Antibody Fv variants against a DUF1508 domain-containing protein

The target is a DUF1508 domain-containing protein from Marinilabiliaceae.

Target sequence (residues written without a prefix): MKFVISKKSEGAYQFFLKNAENKPVLWSPRFATKNQCLDGIAHLRRHVQAEPTFDKWQTDSGRYVFHLKSNDGHLLAMSAPFGSKFECVRHISEVKENISSEIEGDVSY

Starting Fv (heavy chain H: and light chain L:, each numbered sequentially): VH: QVQLQESGPGLVKPSQTLSLTCSFSGFSDEDEIHQLGWIRQPSGKGLEWLAHIDDDGNKHYNPSLKSRLTISKDTSKNQVSLKITSVTAADTAVYFCAHTVYFGGAIYYWGQGTLVTVSS VL: DIQMTQSTSSLSASVGDRVTITCRASQSVKTVLNWYQQKPGKAVKLLIYYANILQSGVPSRFSGSGSGTDYTLTISSLQQEDFATYFCQQDFRSPWTFGQGTKLEIK

The two are predicted to dock like this:
């Protein structure tokens, strides 16, 4: 897995956690700057390495998702949807194991 | 930039089938999940979600209208279409093409809407 | 189905006022709630998603709050361009449903 930062438009940055097939597993909210987006990854890593709470539910059409919230209730990341509760729980474990994945193309300027 | 443009008949007679088409463009971001659907607003009334097609091609319908609705997508033409069978005056509304960026139903982009009147 | 209720159908306010618009769900929507702005002749605009996340390009005077069944949209200092109809919408559970709208008018 790897983290990818994408500029969506002027003043809109977003990070993803992508699997080996280059498919997003986690989506962030949008950030105004790249530095805020990098801080968001750092915050997400710290949260998952502590005692994270994964909020799970069944969406429309019967797919399962999880969200990661900070201790004060702010959304840190949203998951991809999964076809079963089992796959949703399995991906929670994979996120925990891979939260220290490198950021793709991280180069200082 | 995302662009959505509805096309519809304007006037439809009762008991006929209402057909709507939405041309879409500007979906260049491969990292985002794009869902397309339809929302309507009868005159002086609230918004009603009708249907959408998710990123896997699965079709989702409002249960109260499901028996009359058909949504389809033609990726070669960049079009999403809606059919409503057996229309009545209650189907008179402005019809909006809708686009979501994530798996939820937060509508990031709306078309301008097209008015459809069901009248004899 | 989850019913969304905006108990106030219209509000009158002046430029500079602090305005609060409320939305109540018939059951908990776990902050999976969005706010939209509709003006005549214009495309509907997403303001806030997930109860409190401001959409890119929306002025910071807009904010959202709430949890469970009770949600609010707040405009901290009303501007001339903010006179519009505002809708809440839940996307927690299909069918996705909207409030009836609250029209904000010049006093």
């Amino acid at each position: 897995m790897k983290f990818v930062i994408s500029k969506k438009s002027e003043g809109a940055y977003q990070f993803f956690l992508k699997n080996a097939e280059n498919k997003p597993v986690l989506w962030s909210p949008r950030f105004a700057t790249k530095n805020q987006c990098l801080d968001g990854i750092a915050h997400l890593r710290r949260h998952v390495q502590a005692e994270p709470t994964f909020d799970k539910w069944q969406t429309d059409s019967g797919r399962y998702v999880f969200h990661l919230k900070s201790n004060d209730g702010h959304l840190l990341a949203m998951s991809a949807p999964f076809g079963s509760k089992f796959e949703c729980v399995r991906h929670i474990s994979e996120v925990k194991e891979n939260i220290s994945s490198e950021i793709e193309g991280d180069v200082s300027y | 930039q995302v662009q959505l443009q509805e096309s519809g008949p304007g006037l439809v007679k009762p008991s006929q089938t209402l057909s709507l088409t939405c041309s879409f463009s500007g979906f260049s971001d491969e990292d985002e999940i794009h869902q397309l659907g339809w929302i309507r607003q009868p005159s002086g009334k609230g918004l009603e979600w009708l249907a959408h097609i998710d990123d896997d091609g699965n079709k989702h319908y409002n249960p109260s209208l499901k028996s009359r609705l058909t949504i389809s997508k033609d990726t070669s033409k960049n079009q999403v279409s809606l059919k409503i069978t057996s229309v009545t005056a209650a189907d008179t509304a402005v019809y909006f093409c809708a686009h979501t960026v994530y798996f939820g139903g937060a509508i990031y982009y709306w078309g301008q809407g097209t008015l459809v009147t069901v009248s004899s | 189905d989850i019913q969304m209720t905006q108990s106030t159908s219209s509000l009158s306010a002046s430029v500079g006022d602090r305005v609060t618009i409320t939305c109540r769900a018939s059951q908990s929507v776990k902050t999976v709630l969005n706010w939209y702005q509709q003006k005549p002749g214009k495309a509907v605009k997403l303001l806030i998603y997930y109860a409190n996340i401001l959409q890119s390009g929306v002025p910071s005077r807009f904010s959202g709050s709430g949890s469970g069944t009770d949600y609010t949209l707040t405009i901290s200092s009303l501007q001339q361009e903010d006179f519009a109809t505002y809708f809440c919408q839940q996307d927690f559970r299909s069918p996705w449903t909207f409030g009836q709208g609250t029209k904000l008018e010049i006093k």

All structures and binding outcomes here come from a structure prediction model, and none is measured in an assay.

Against the target, H:Y102→L + L:I53→F makes for a worse predicted binder than the starting design. Originally, H:Y102 in CDR-H3 hydrogen-bonds to target Q14 and rests on W27, while L:I53 in CDR-L2 lies against P29 and L75. The model cannot place the variant with confidence, and neither mutation can be blamed alone.

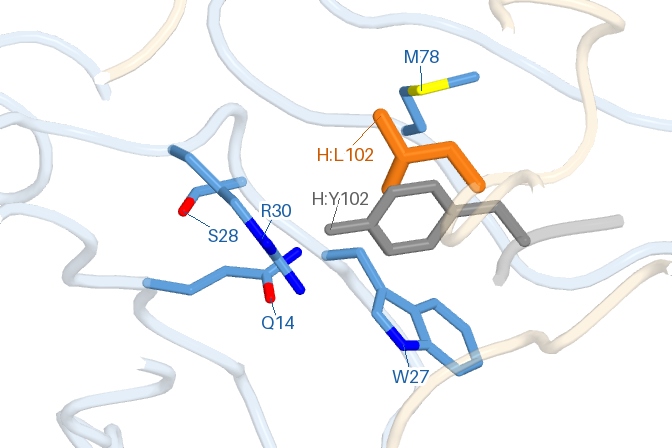
H:Y102→L near target Q14, W27 and R30, with the old side chain gray, the new one orange and target residues blue. Only one of the repeated predictions is pictured each time, with dashes for its possible hydrogen bonds; the text goes by what most predictions agree on, which may be fewer bonds.

With L:Y50→S, the binder likely ranks below the starting design. This CDR-L2 tyrosine hydrogen-bonds to H67 and K69 and packs against both, as well as L75. The variant has no reliable pose, but serine is probably too short to replace the ring or reach the same partners.

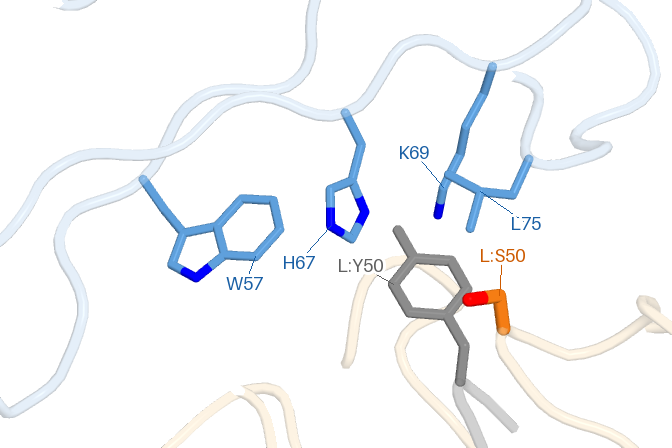
L:Y50→S with target W57, H67, K69 and L75.

The L:Y49→V variant, set against the starting design, is predicted to bind more weakly. Framework residue L:Y49 only grazes P29 and R30, and the valine's placement is uncertain, so the contacts do not explain the loss. The tyrosine may support the neighbouring loops.

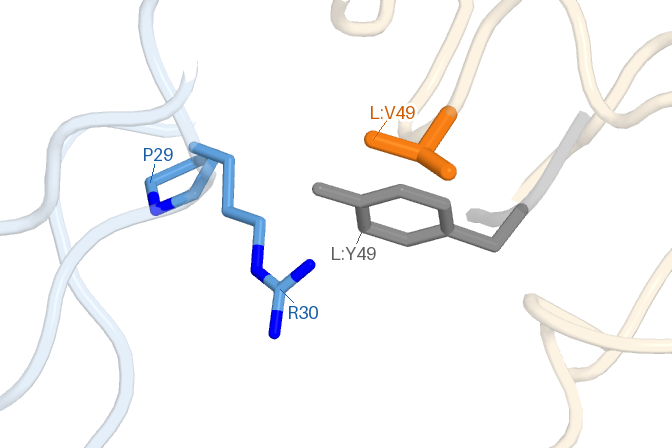
L:Y49→V beside target P29 and R30.

The computed effect of L:I53→V is target engagement comparable to the starting design. Valine keeps the L75 contact and gives up P29, suggesting that a smaller branched hydrophobe is enough here. The starting design remains the best so far.

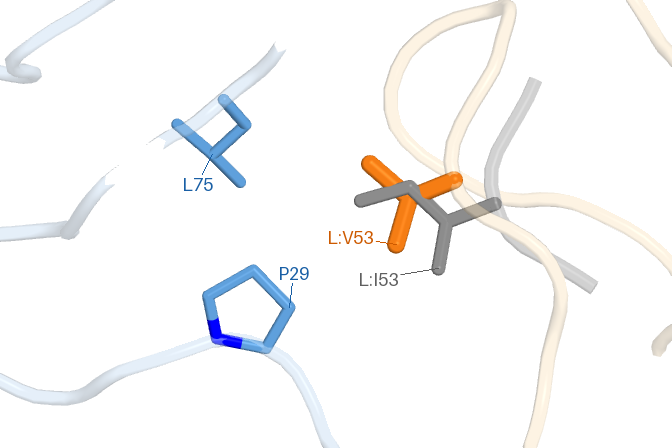
L:I53→V beside target P29 and L75.

Introducing H:D55→W + H:F103→P decreases predicted affinity, and the pair is dropped. In the starting design, H:D55 in CDR-H2 forms a salt bridge with R63, and H:F103 in CDR-H3 sits against W27, A80 and P81. The variant removes both that charge and that ring, and yields no trustworthy pose, so their effects cannot be separated.

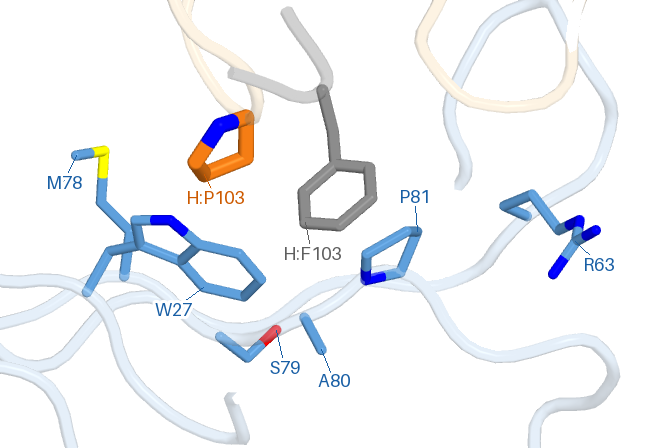
H:F103→P with target W27, M78, A80 and P81.

Note on L:K30→R: predicted binding goes up. The CDR-L1 lysine only brushes K69, whereas arginine forms a salt bridge with target D55 and a hydrogen bond to the K56 backbone. Its broad guanidinium group plausibly suits engaging both at once. H:F103 also gains contact with V65. This becomes the best design so far.

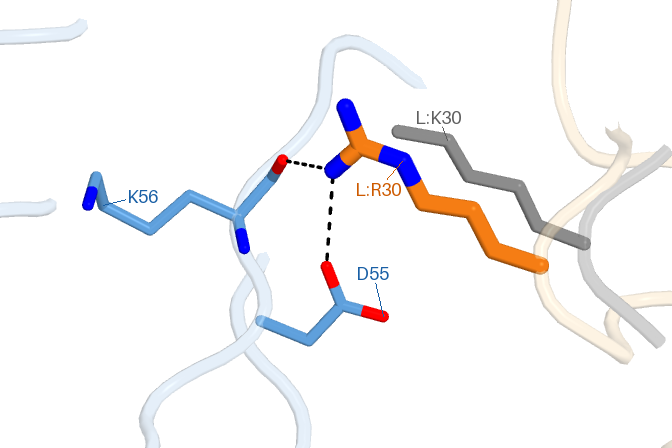
L:K30→R beside target D55 and K56.

Against the target, H:E32→D + H:F103→P makes for a better predicted binder, and both are carried forward. In CDR-H1, H:E32 leans on K8 and pairs with R30, while the shorter aspartate forms salt bridges with both. Proline keeps the phenylalanine's contacts with W27 and M78 but gives up V65, S79, A80 and P81. Elsewhere, L:R93 and L:S94 gain hydrogen bonds to the backbone of Q58 and T59, respectively, and H:D55 loses its bridge to R63. Better charge pairing may contribute, though neither mutation is tested alone.

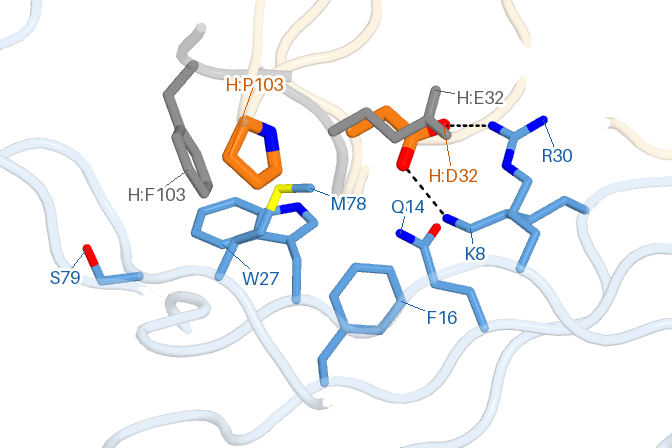
H:E32→D + H:F103→P with target K8, W27, R30 and M78.

With H:D31→N, the binder likely ranks below the best design so far. This CDR-H1 position still lies on F16, but its salt bridge with K18 becomes a hydrogen bond. A backbone hydrogen bond to W27 appears, while L:F92 and L:S94 lose theirs to W57 and T59. The result suggests that K18 favors a charged partner over a neutral amide.

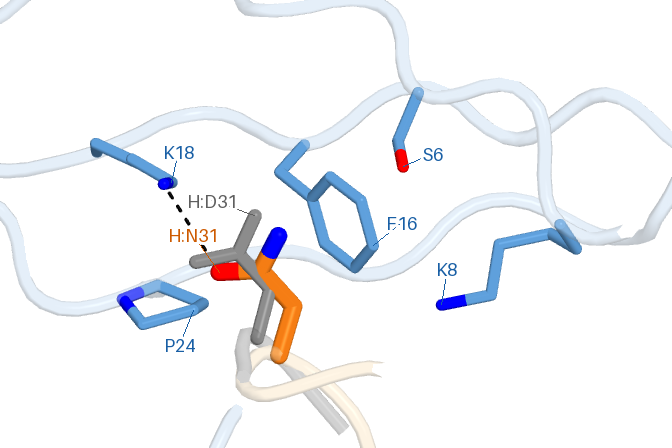
H:D31→N with target K8, F16, K18 and P24.

The H:D29→P + L:I53→L variant is expected to bind more weakly than the best design so far. H:D29 in CDR-H1 touches K8 and forms a salt bridge with it, while proline makes no lasting contact. Leucine preserves the packing on target P29 and L75. The lost charge is a plausible cause, but it is not isolated, and the backbone bonds of L:F92 and L:S94 disappear too.

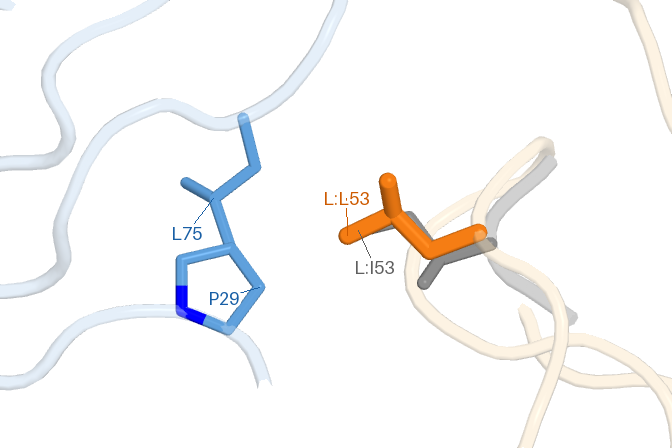
L:I53→L beside target P29 and L75.

The modelled effect of H:Y109→Q is reduced engagement relative to the best design so far. The CDR-H3 tyrosine only skims R30, and glutamine has no stable contact, so direct contacts explain little. L:R93 and L:S94 lose their bonds to Q58 and T59, which may point to an indirect effect on how the Fv sits.

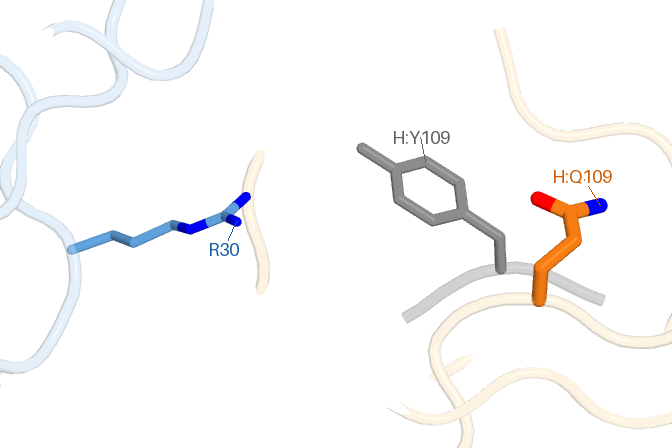
H:Y109→Q near target R30.

Introducing H:Y102→R leaves predicted affinity about unchanged. In the best design so far, the tyrosine lies against A80 and P81, whereas arginine finds no consistent partner. That packing therefore seems dispensable. With nothing gained, the tyrosine stays.

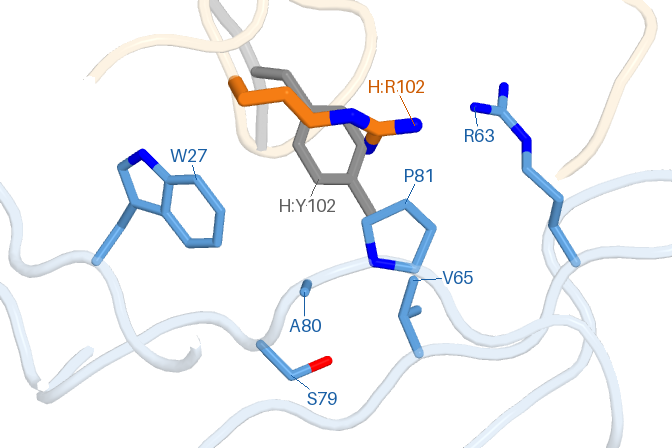
H:Y102→R with target W27, R63, A80 and P81.

Note on L:F92→H + L:S94→H: predicted binding falls sharply. The two CDR-L3 positions still touch W57 and D60, respectively. However, L:H92 lacks the backbone hydrogen bond to W57, and L:H94 trades the backbone pairing with T59 for a bond to D60. A more polar ring on W57, or extra bulk in place of serine, could disturb the loop's fit along this strand. Both are discarded.

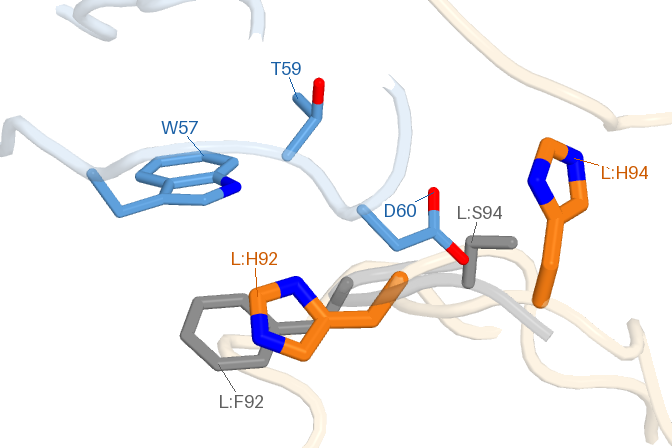
L:F92→H + L:S94→H with target W57, T59 and D60.

Against the target, H:P103→Y makes for an essentially unchanged binder in the prediction. Tyrosine exchanges proline's contacts with W27 and M78 for T59, V65 and P81, plus a hydrogen bond to target H67. H:D55 and H:D56 gain salt bridges with R63, while L:S94 loses its T59 pairing. The gains and losses may cancel, and proline is retained.

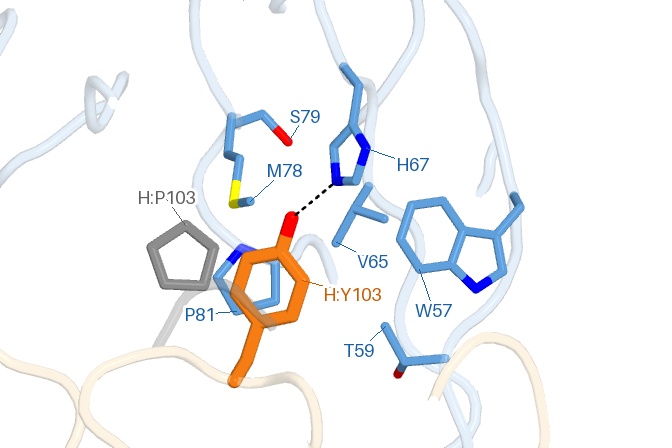
H:P103→Y with target T59, V65, H67, M78 and P81.

With L:R93→T, the binder likely ranks alongside the best design so far. The CDR-L3 arginine hydrogen-bonds to the Q58 backbone, while threonine makes only glancing contact with W57, Q58 and T59. That bond appears to add little, though arginine stays in the design.

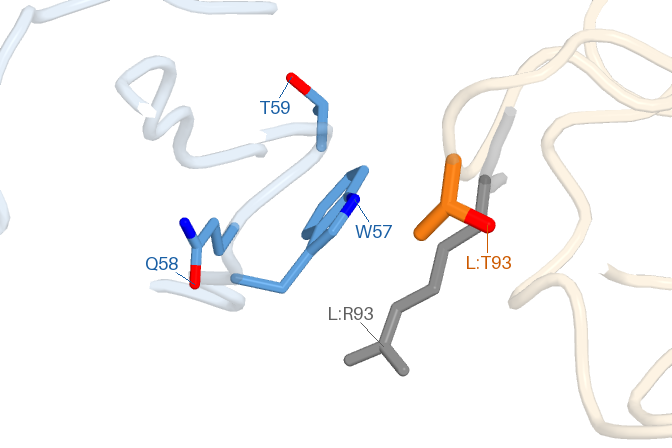
L:R93→T beside target W57, Q58 and T59.

The L:I53→D variant is predicted to bind far more weakly than the best design so far. Aspartate hydrogen-bonds to target H74 but abandons P29 and L75, and the backbone bonds of L:F92 and L:S94 are lost. Since valine is tolerated here, the likely problem is placing a charge against a nonpolar patch.

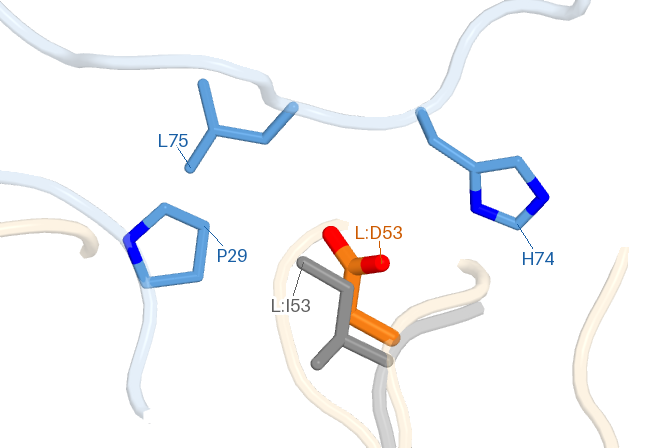
L:I53→D with target P29, H74 and L75.

The computed effect of L:Q55→E is greatly improved engagement, and the mutation is kept. The CDR-L2 glutamine has no persistent target contact, and glutamate only just reaches R30. H:D31 gains packing on P24, while H:D29 loses its packing on K8 and L:Y50 its hydrogen bond to H67. Attraction to the positive R30 is plausible, but these small contact changes do not explain so large a gain.

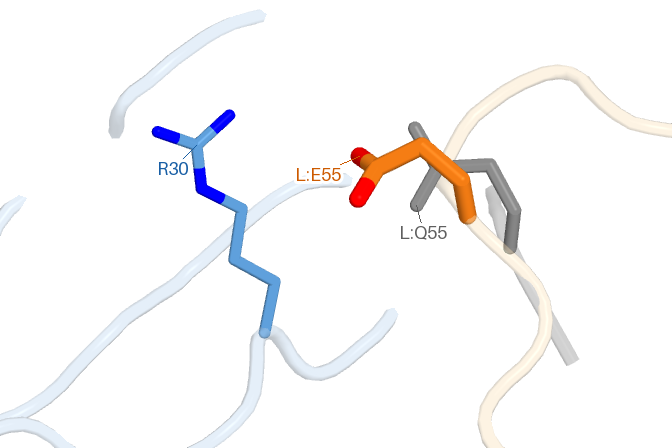
L:Q55→E near target R30.

The best design overall carries H:E32→D + H:F103→P + L:K30→R + L:Q55→E. It is predicted to bind far better than the start, with a confidently modelled interface.

Final sequences: VH: QVQLQESGPGLVKPSQTLSLTCSFSGFSDEDDIHQLGWIRQPSGKGLEWLAHIDDDGNKHYNPSLKSRLTISKDTSKNQVSLKITSVTAADTAVYFCAHTVYPGGAIYYWGQGTLVTVSS VL: DIQMTQSTSSLSASVGDRVTITCRASQSVRTVLNWYQQKPGKAVKLLIYYANILESGVPSRFSGSGSGTDYTLTISSLQQEDFATYFCQQDFRSPWTFGQGTKLEIK

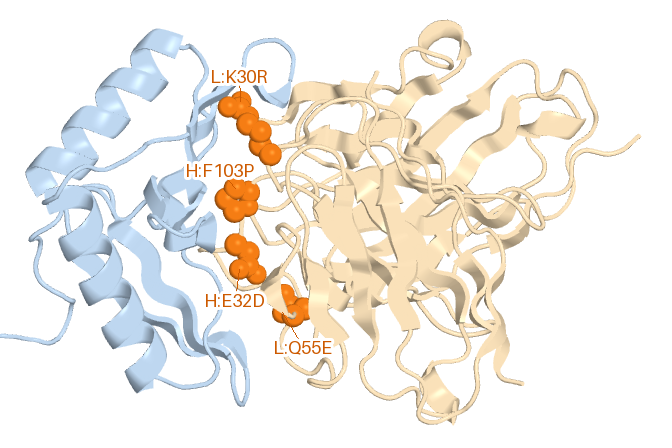
The whole final complex, with the target pale blue, the binder pale orange and side chains that differ from the start as orange spheres.

The predictions favor acidic side chains facing the target's basic residues: H:D29 and H:D32 at K8, H:D31 at K18, H:D32 and L:E55 around R30, and H:D54 and H:D55 at R63. The charges are reversed at target D55, where L:R30 does better than lysine. Single mutations support H:D31, L:E55 and L:R30 most directly.

They also favor tyrosines at L:49 and L:50 and a branched hydrophobe at L:53, against P29 and L75. In the final model, H:I33 and H:P103 cover W27, L:V32 and L:F92 cover W57, and L:S94 pairs with the T59 backbone. H:102, H:103 and L:93 each tolerate a quite different side chain.

The changes to avoid, by these predictions, are an acid at L:53, histidines at L:92 and L:94 together, a neutral amide at H:31, and loss of the rings at L:49, L:50 or H:109, even where a ring seems to make little contact.